# Shaping a minibinder against PM1668

The surface to be covered on UPF0145 protein PM1668, from Pasteurella multocida, combined a helix rich in phenylalanine and isoleucine, the loop that followed it, part of another helix and neighbouring strands. The binder was a helical protein of 74 residues. All structures and binding outcomes here were predicted in silico, and none was measured.

Target sequence: MLITTTPSIEGKQIIEYKEVVFGEVVAGSNFIRDFFAGITDIIGGRSGAYESKIARARKEALEELQQQAKRLGANAVVGVEVNYTSINGEGKSMFMIVASGTAVVVR

Starting binder: SDDWDAVPLEEQILAMMLMIEFLDIRENGKLDDPEAIERVRDILKRLEDAETAEDYSDTLKEMIAYIKKILAQQ

## The binder's first three helices

E38A yielded a binder predicted to grip the target about as firmly as the starting design. It removed a negative charge from helix 3, but neither version could be placed reliably on the target, so there were no contacts to interpret.

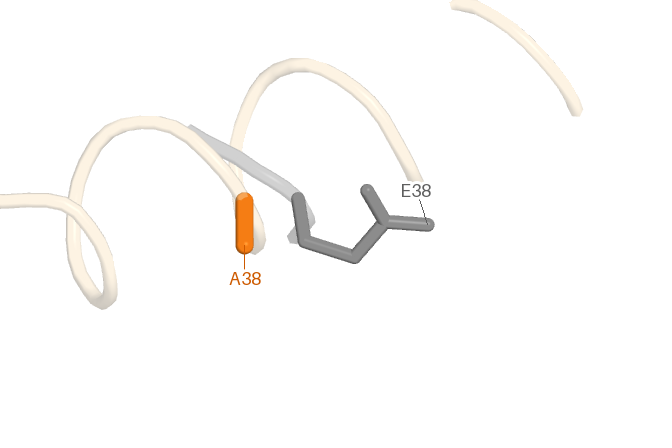
E38A, with no target residue near enough to draw; close-ups show old side chains in gray, new ones in orange and target residues in blue. Each close-up shows one of several predicted models, with close polar atoms joined by dashes; the description keeps to bonds found in a majority of the models.

Upon E27R, the complex was predicted to form about as readily as before. Reversing this charge on helix 2 left the binder's position unresolved.

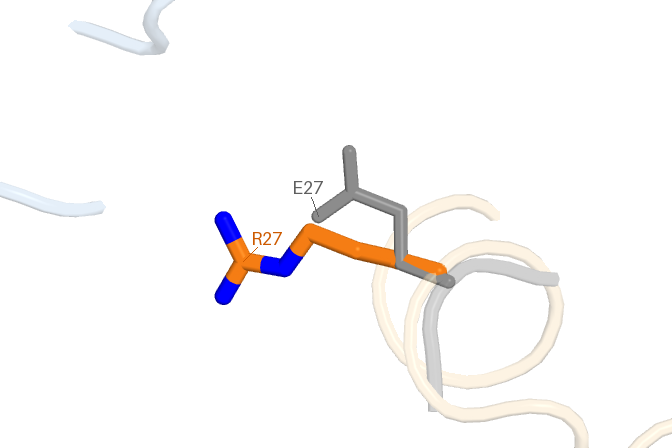
E27R, with the old binder laid onto the new pose and no target residue near enough to draw.

The L9Q mutant was modelled as binding about as tightly as the starting design. A polar amide replaced a hydrophobic side chain early in helix 2, again without a dependable binding geometry.

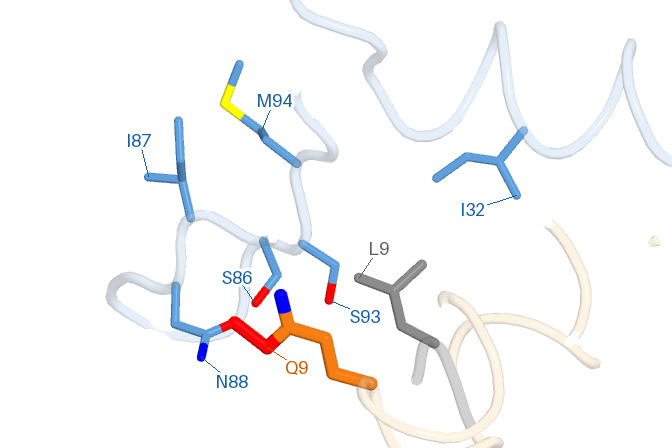
L9Q near target Ile32, Ser86, Ser93 and Met94.

With W4F, the starting design was roughly matched as a predicted binder. The smaller aromatic ring on helix 1 did not settle where the binder sat.

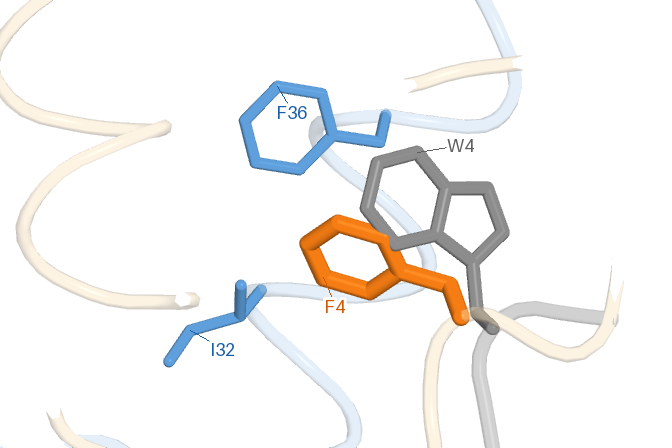
W4F beside target Ile32 and Phe36.

L9Q/M19Y gave a binder expected to hold the target less firmly. Since L9Q alone had made little difference, the tyrosine in helix 2 was the likely cause, alone or together with Gln9. No trustworthy contacts were available to explain why.

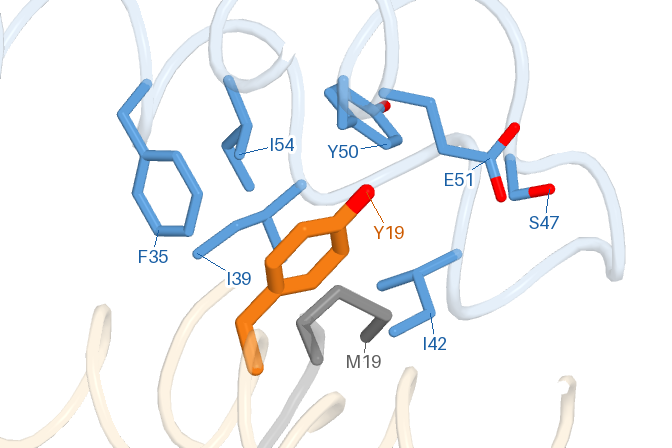
M19Y near target Phe35, Ile39, Tyr50 and Ile54.

After I13Y, the computed complex formed about as readily as the original. A large aromatic side chain at this helix 2 position left the placement uncertain, and the starting design remained the best so far.

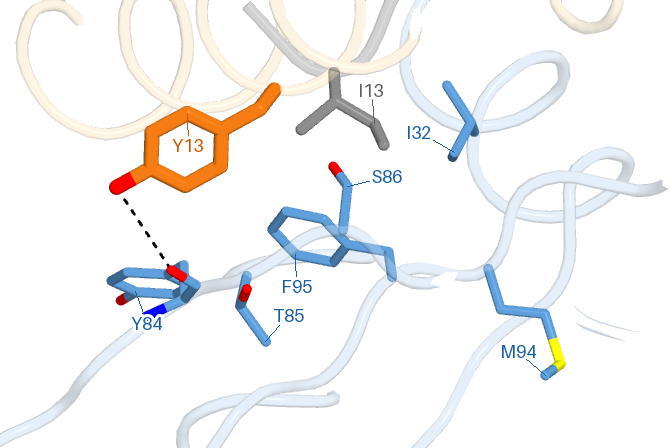
I13Y near target Ile32, Tyr84, Ser86 and Phe95.

The E27N mutant was predicted to bind more tightly than the starting design. The binder now took a defined position, with Asn27 hydrogen-bonded to target Glu51. An amide can donate a hydrogen bond to a carboxylate that glutamate would repel. Because arginine had not helped, asparagine's size or geometry probably mattered beyond the loss of negative charge. E27N was carried forward.

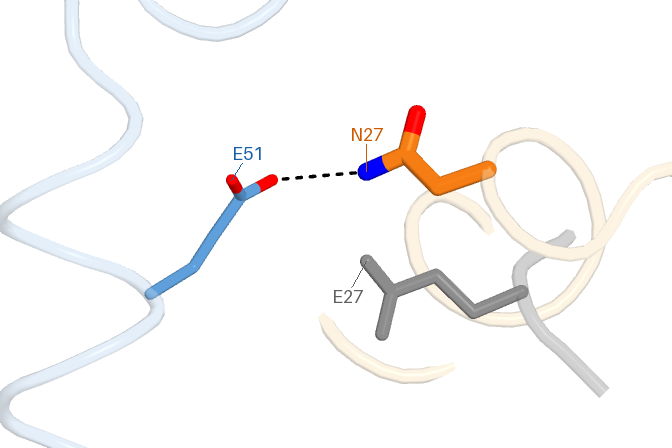
E27N beside target Glu51.

## The target's helix and neighbouring strands

With D5E/E62Y, the best design so far was about equalled in predicted binding. Glu5 on helix 1 preserved the salt bridge from Asp5 to target Arg33. On helix 4, Tyr62 packed against target Thr40 and Ile43 in place of Glu62's hydrogen bond to Thr40. Elsewhere, binder Asp24 approached the like charge of target Glu51, so gains and costs may have cancelled. Neither mutation was kept.

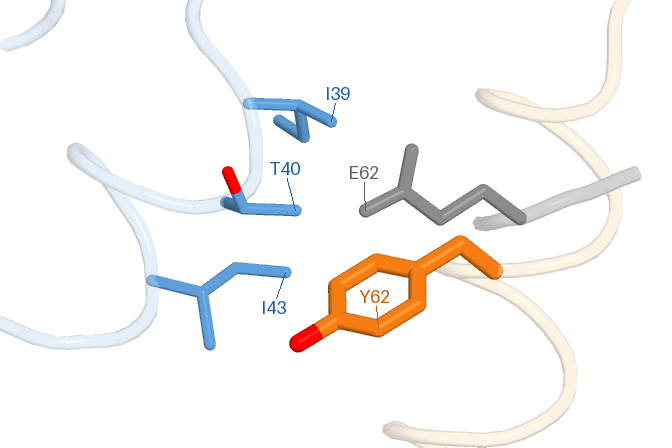
E62Y beside target Ile39, Thr40 and Ile43.

L9F produced a binder with a firmer predicted grip. Leu9 had touched target Ser86 and Ser93; Phe9 kept both and also reached Ser29, Ile32, Met94 and Phe95. The broad ring plausibly filled the space between the target's helix and strands more completely. Binder Asp24 also gained a salt bridge to target Arg58, and L9F joined E27N in the best design so far.

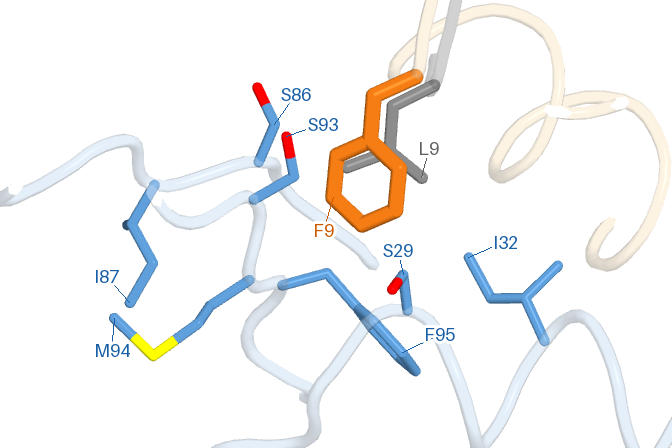
L9F among target Ser29, Ile32, Ser86, Ser93, Met94 and Phe95.

Upon M17I, the modelled complex formed less readily. Both side chains lay against target Tyr84, but binder Ile13 lost target Ser86, and binder Met16 lost target Phe31 and Phe95. Isoleucine branches next to the backbone and adapts less easily than methionine, so it may have disturbed its neighbours along helix 2. Met17 stayed.

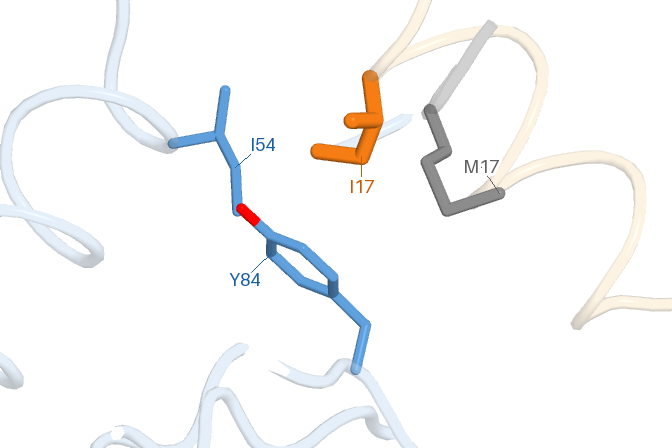
M17I beside target Ile54 and Tyr84.

The Q12L/E62Q mutant was computed to bind far less tightly and could no longer be placed reliably. Gln12 on helix 2 had only grazed target Ile32 and Phe36, while Glu62 had hydrogen-bonded to target Thr40 and rested against Ile43. Those modest contacts did not readily explain so large a loss, and neither mutation could be blamed separately.

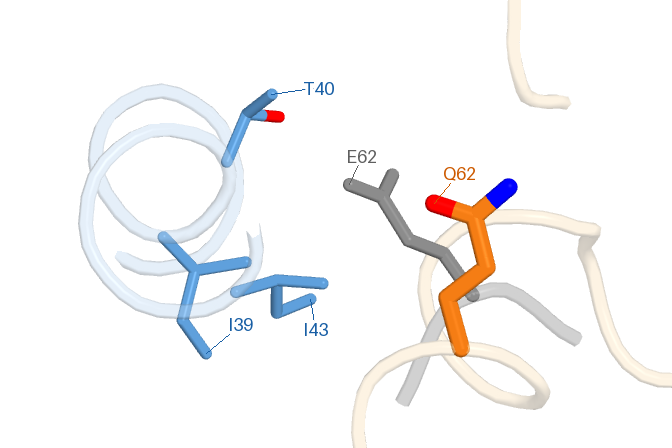
E62Q beside target Ile39, Thr40 and Ile43.

## The target loop around Ile42 and Ile43

Against R26W/E62K, the best design so far remained the better predicted binder. Arg26 on helix 2 had hydrogen-bonded to the backbone of target Ile42 and Ile43, whereas tryptophan simply leaned on Ile42. Lys62 gave up the hydrogen bond to target Thr40 and scarcely reached Ile43. Either loss could have contributed.

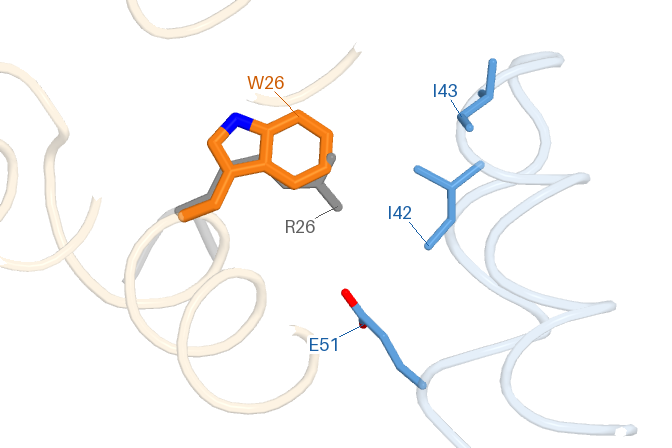
R26W, from the double mutant, near target Ile42, Ile43 and Glu51.

L23M yielded a binder expected to grip about as firmly. Methionine at this helix 2 position retained leucine's contacts with target Phe35 and Ile42 and added Glu51. Other contacts were traded: target Phe36, for instance, gained binder Met63 but lost Met19. The site seemed to accept either hydrophobic side chain, and Leu23 was retained.

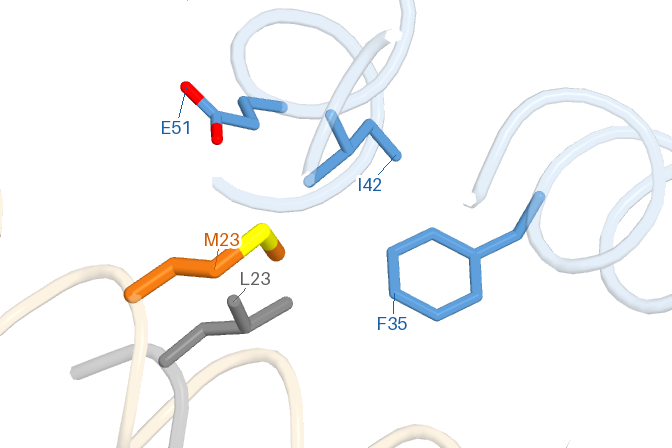
L23M beside target Phe35, Ile42 and Glu51.

With R26W alone, the complex was predicted to form less readily. The backbone hydrogen bonds again gave way to packing against target Ile42, and new contacts from binder Trp4 and Ile20 did not compensate. This mutation was therefore harmful without E62K. Arginine's long reach and multiple hydrogen-bond donors probably suited the loop's carbonyl groups better than a rigid indole did.

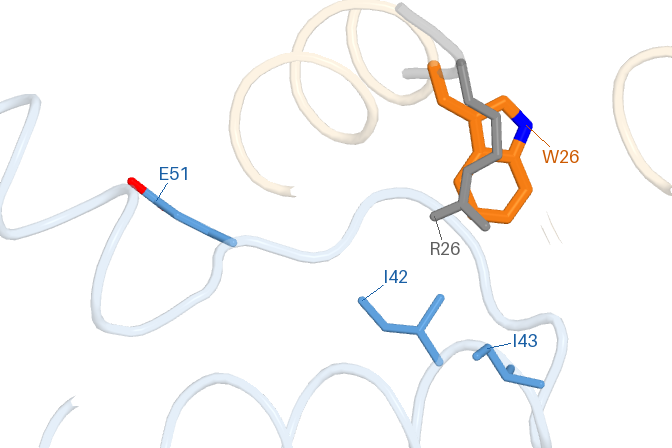
R26W near target Ile42, Ile43 and Glu51.

## The target's aromatic face and its borders

The W4Q/E62Y mutant was modelled as binding about as tightly as the best design so far. Trp4 had rested on target Phe36, but Gln4 found no lasting partner, and binder Asp5 lost its salt bridge to target Arg33. Tyr62 kept target Ile43 while losing Thr40. New packing, including binder Ile20 against target Tyr84, may have offset these losses. The pair was not adopted.

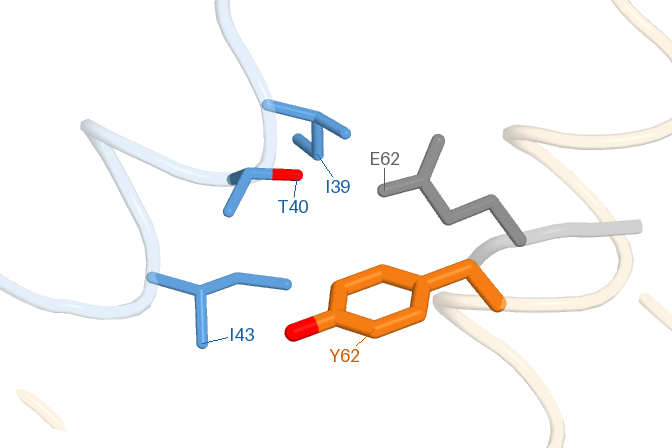
E62Y near target Ile39, Thr40 and Ile43.

M16Y left the best design so far much the better predicted binder. From the middle of helix 2, Met16 had nestled among target Phe31, Ile32, Phe35, Phe36 and Phe95; with tyrosine, no dependable arrangement emerged. A flexible methionine can bend to fit such a hydrophobic pocket, whereas a rigid ring probably crowded it or buried a hydroxyl without a partner.

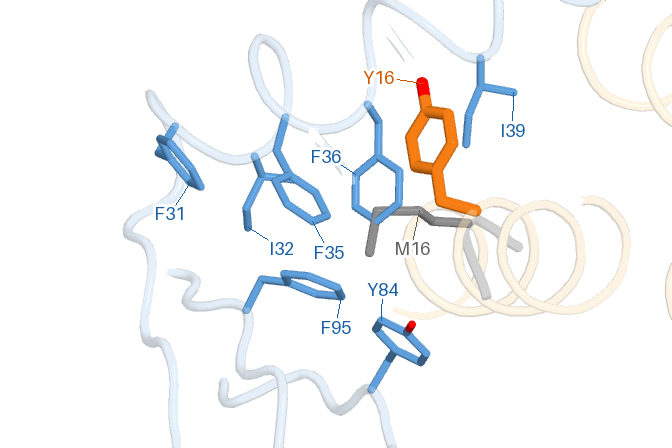
M16Y among target Phe31, Ile32, Phe35, Phe36 and Phe95.

F9L/R26K gave a binder with a weaker computed grip. Leu9 retained only target Ser93 and Met94 from the phenylalanine's broad footprint. Lys26 preserved the positive charge but lost the backbone hydrogen bonds and made no persistent contact. Both losses agreed with earlier mutants at these positions, although their shares could not be separated here.

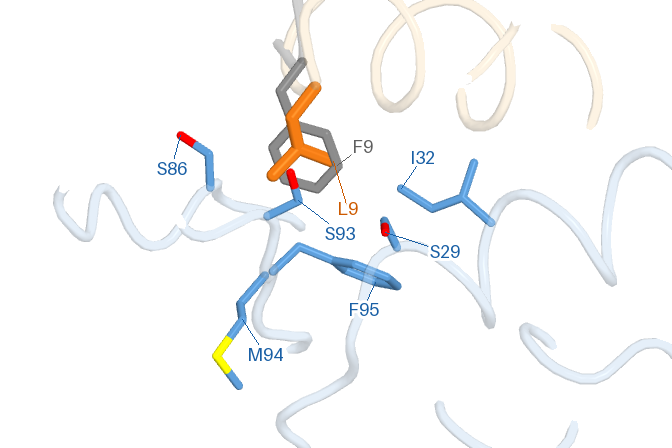
F9L among target Ser29, Ile32, Ser93, Met94 and Phe95.

Upon E10V/T59Y, the complex was expected to form far less readily, and its geometry became uncertain. Glu10 on helix 2 had hydrogen-bonded to target Ser86, which a valine side chain cannot do. Thr59 on helix 4 had sat against target Phe36 and Ile39, where tyrosine may have been too bulky. Either change, or both, could have been responsible.

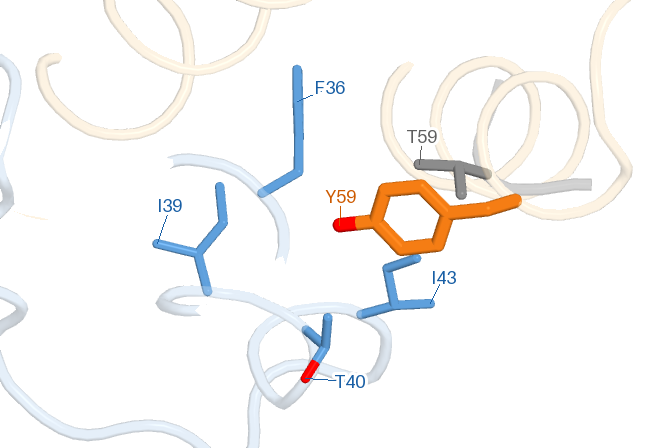
T59Y near target Phe36, Ile39, Thr40 and Ile43.

The I13L/T59A mutant was predicted to bind more tightly than the best design so far. Leu13 kept target Ser86 and Phe95 and exchanged Tyr84 for Ile32, while Ala59 gave up the threonine's contacts with target Phe36 and Ile39. The whole binder shifted. Its Trp4 gained hydrogen bonds to target Ser29 and packing against Ile32, while its Asp5 lost target Arg33 and its Leu23 left target Phe35 and Ile42.

A differently branched side chain at position 13 and a smaller one at 59 may have let the helices settle more favorably. Neither mutation was tested alone, and both were kept.

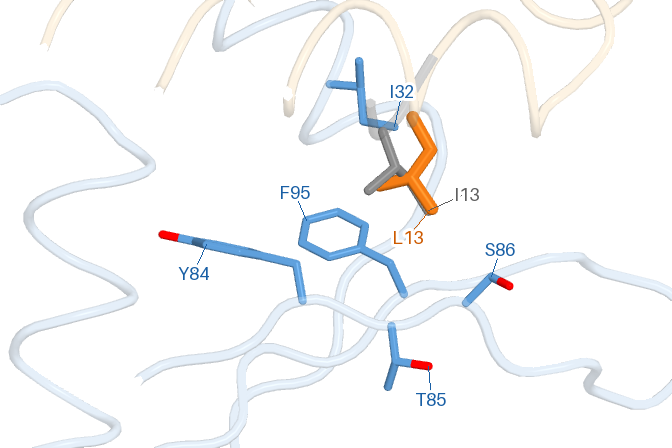
I13L among target Ile32, Tyr84, Ser86 and Phe95.

## The interface as a whole

The best design overall carried L9F/I13L/E27N/T59A. Its predicted binding was far better than that of the starting design, though the interface was modelled with only moderate confidence.

Final binder: SDDWDAVPFEEQLLAMMLMIEFLDIRNNGKLDDPEAIERVRDILKRLEDAETAEDYSDALKEMIAYIKKILAQQ

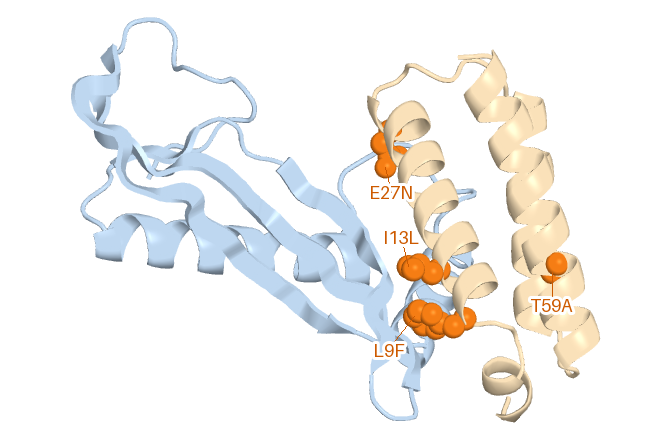
The final complex, with the target in pale blue, the binder in pale orange and side chains that differ from the start as orange spheres.

The predictions favored a hydrophobic stripe along binder helix 2, laid across the target's helix and strands. It called for an aromatic ring at position 9, an aliphatic side chain at 13, and flexible methionines at 16, in the phenylalanine-rich pocket, and at 17, against target Tyr84. Binder Met19, Ile20 and Leu23 continued the stripe over target Phe35 and Ile39, while binder Leu44, Leu47, Leu60 and Met63 gathered around target Phe36.

At the edges, the predictions favored particular hydrogen-bond donors. Arginine at binder position 26 held the target loop's backbone, finally at Ile43 and Gly45. Asparagine was preferred to glutamate or arginine at 27, although its bond to target Glu51 was not among the final contacts. Binder Trp4 and Gln12 both bonded to target Ser29 in the final model, but Trp4 had been replaceable, alongside E62Y, before the shift.

The changes to avoid, on these predictions, were tyrosine at binder position 16, isoleucine at 17, tryptophan at 26 and probably tyrosine at 19. Q12L/E62Q, E10V/T59Y and F9L/R26K were disfavored as pairs, just as a small residue at 59 was favored only in the company of Leu13. Extra aromatic bulk improved predicted binding at position 9 and nowhere else that it was tried.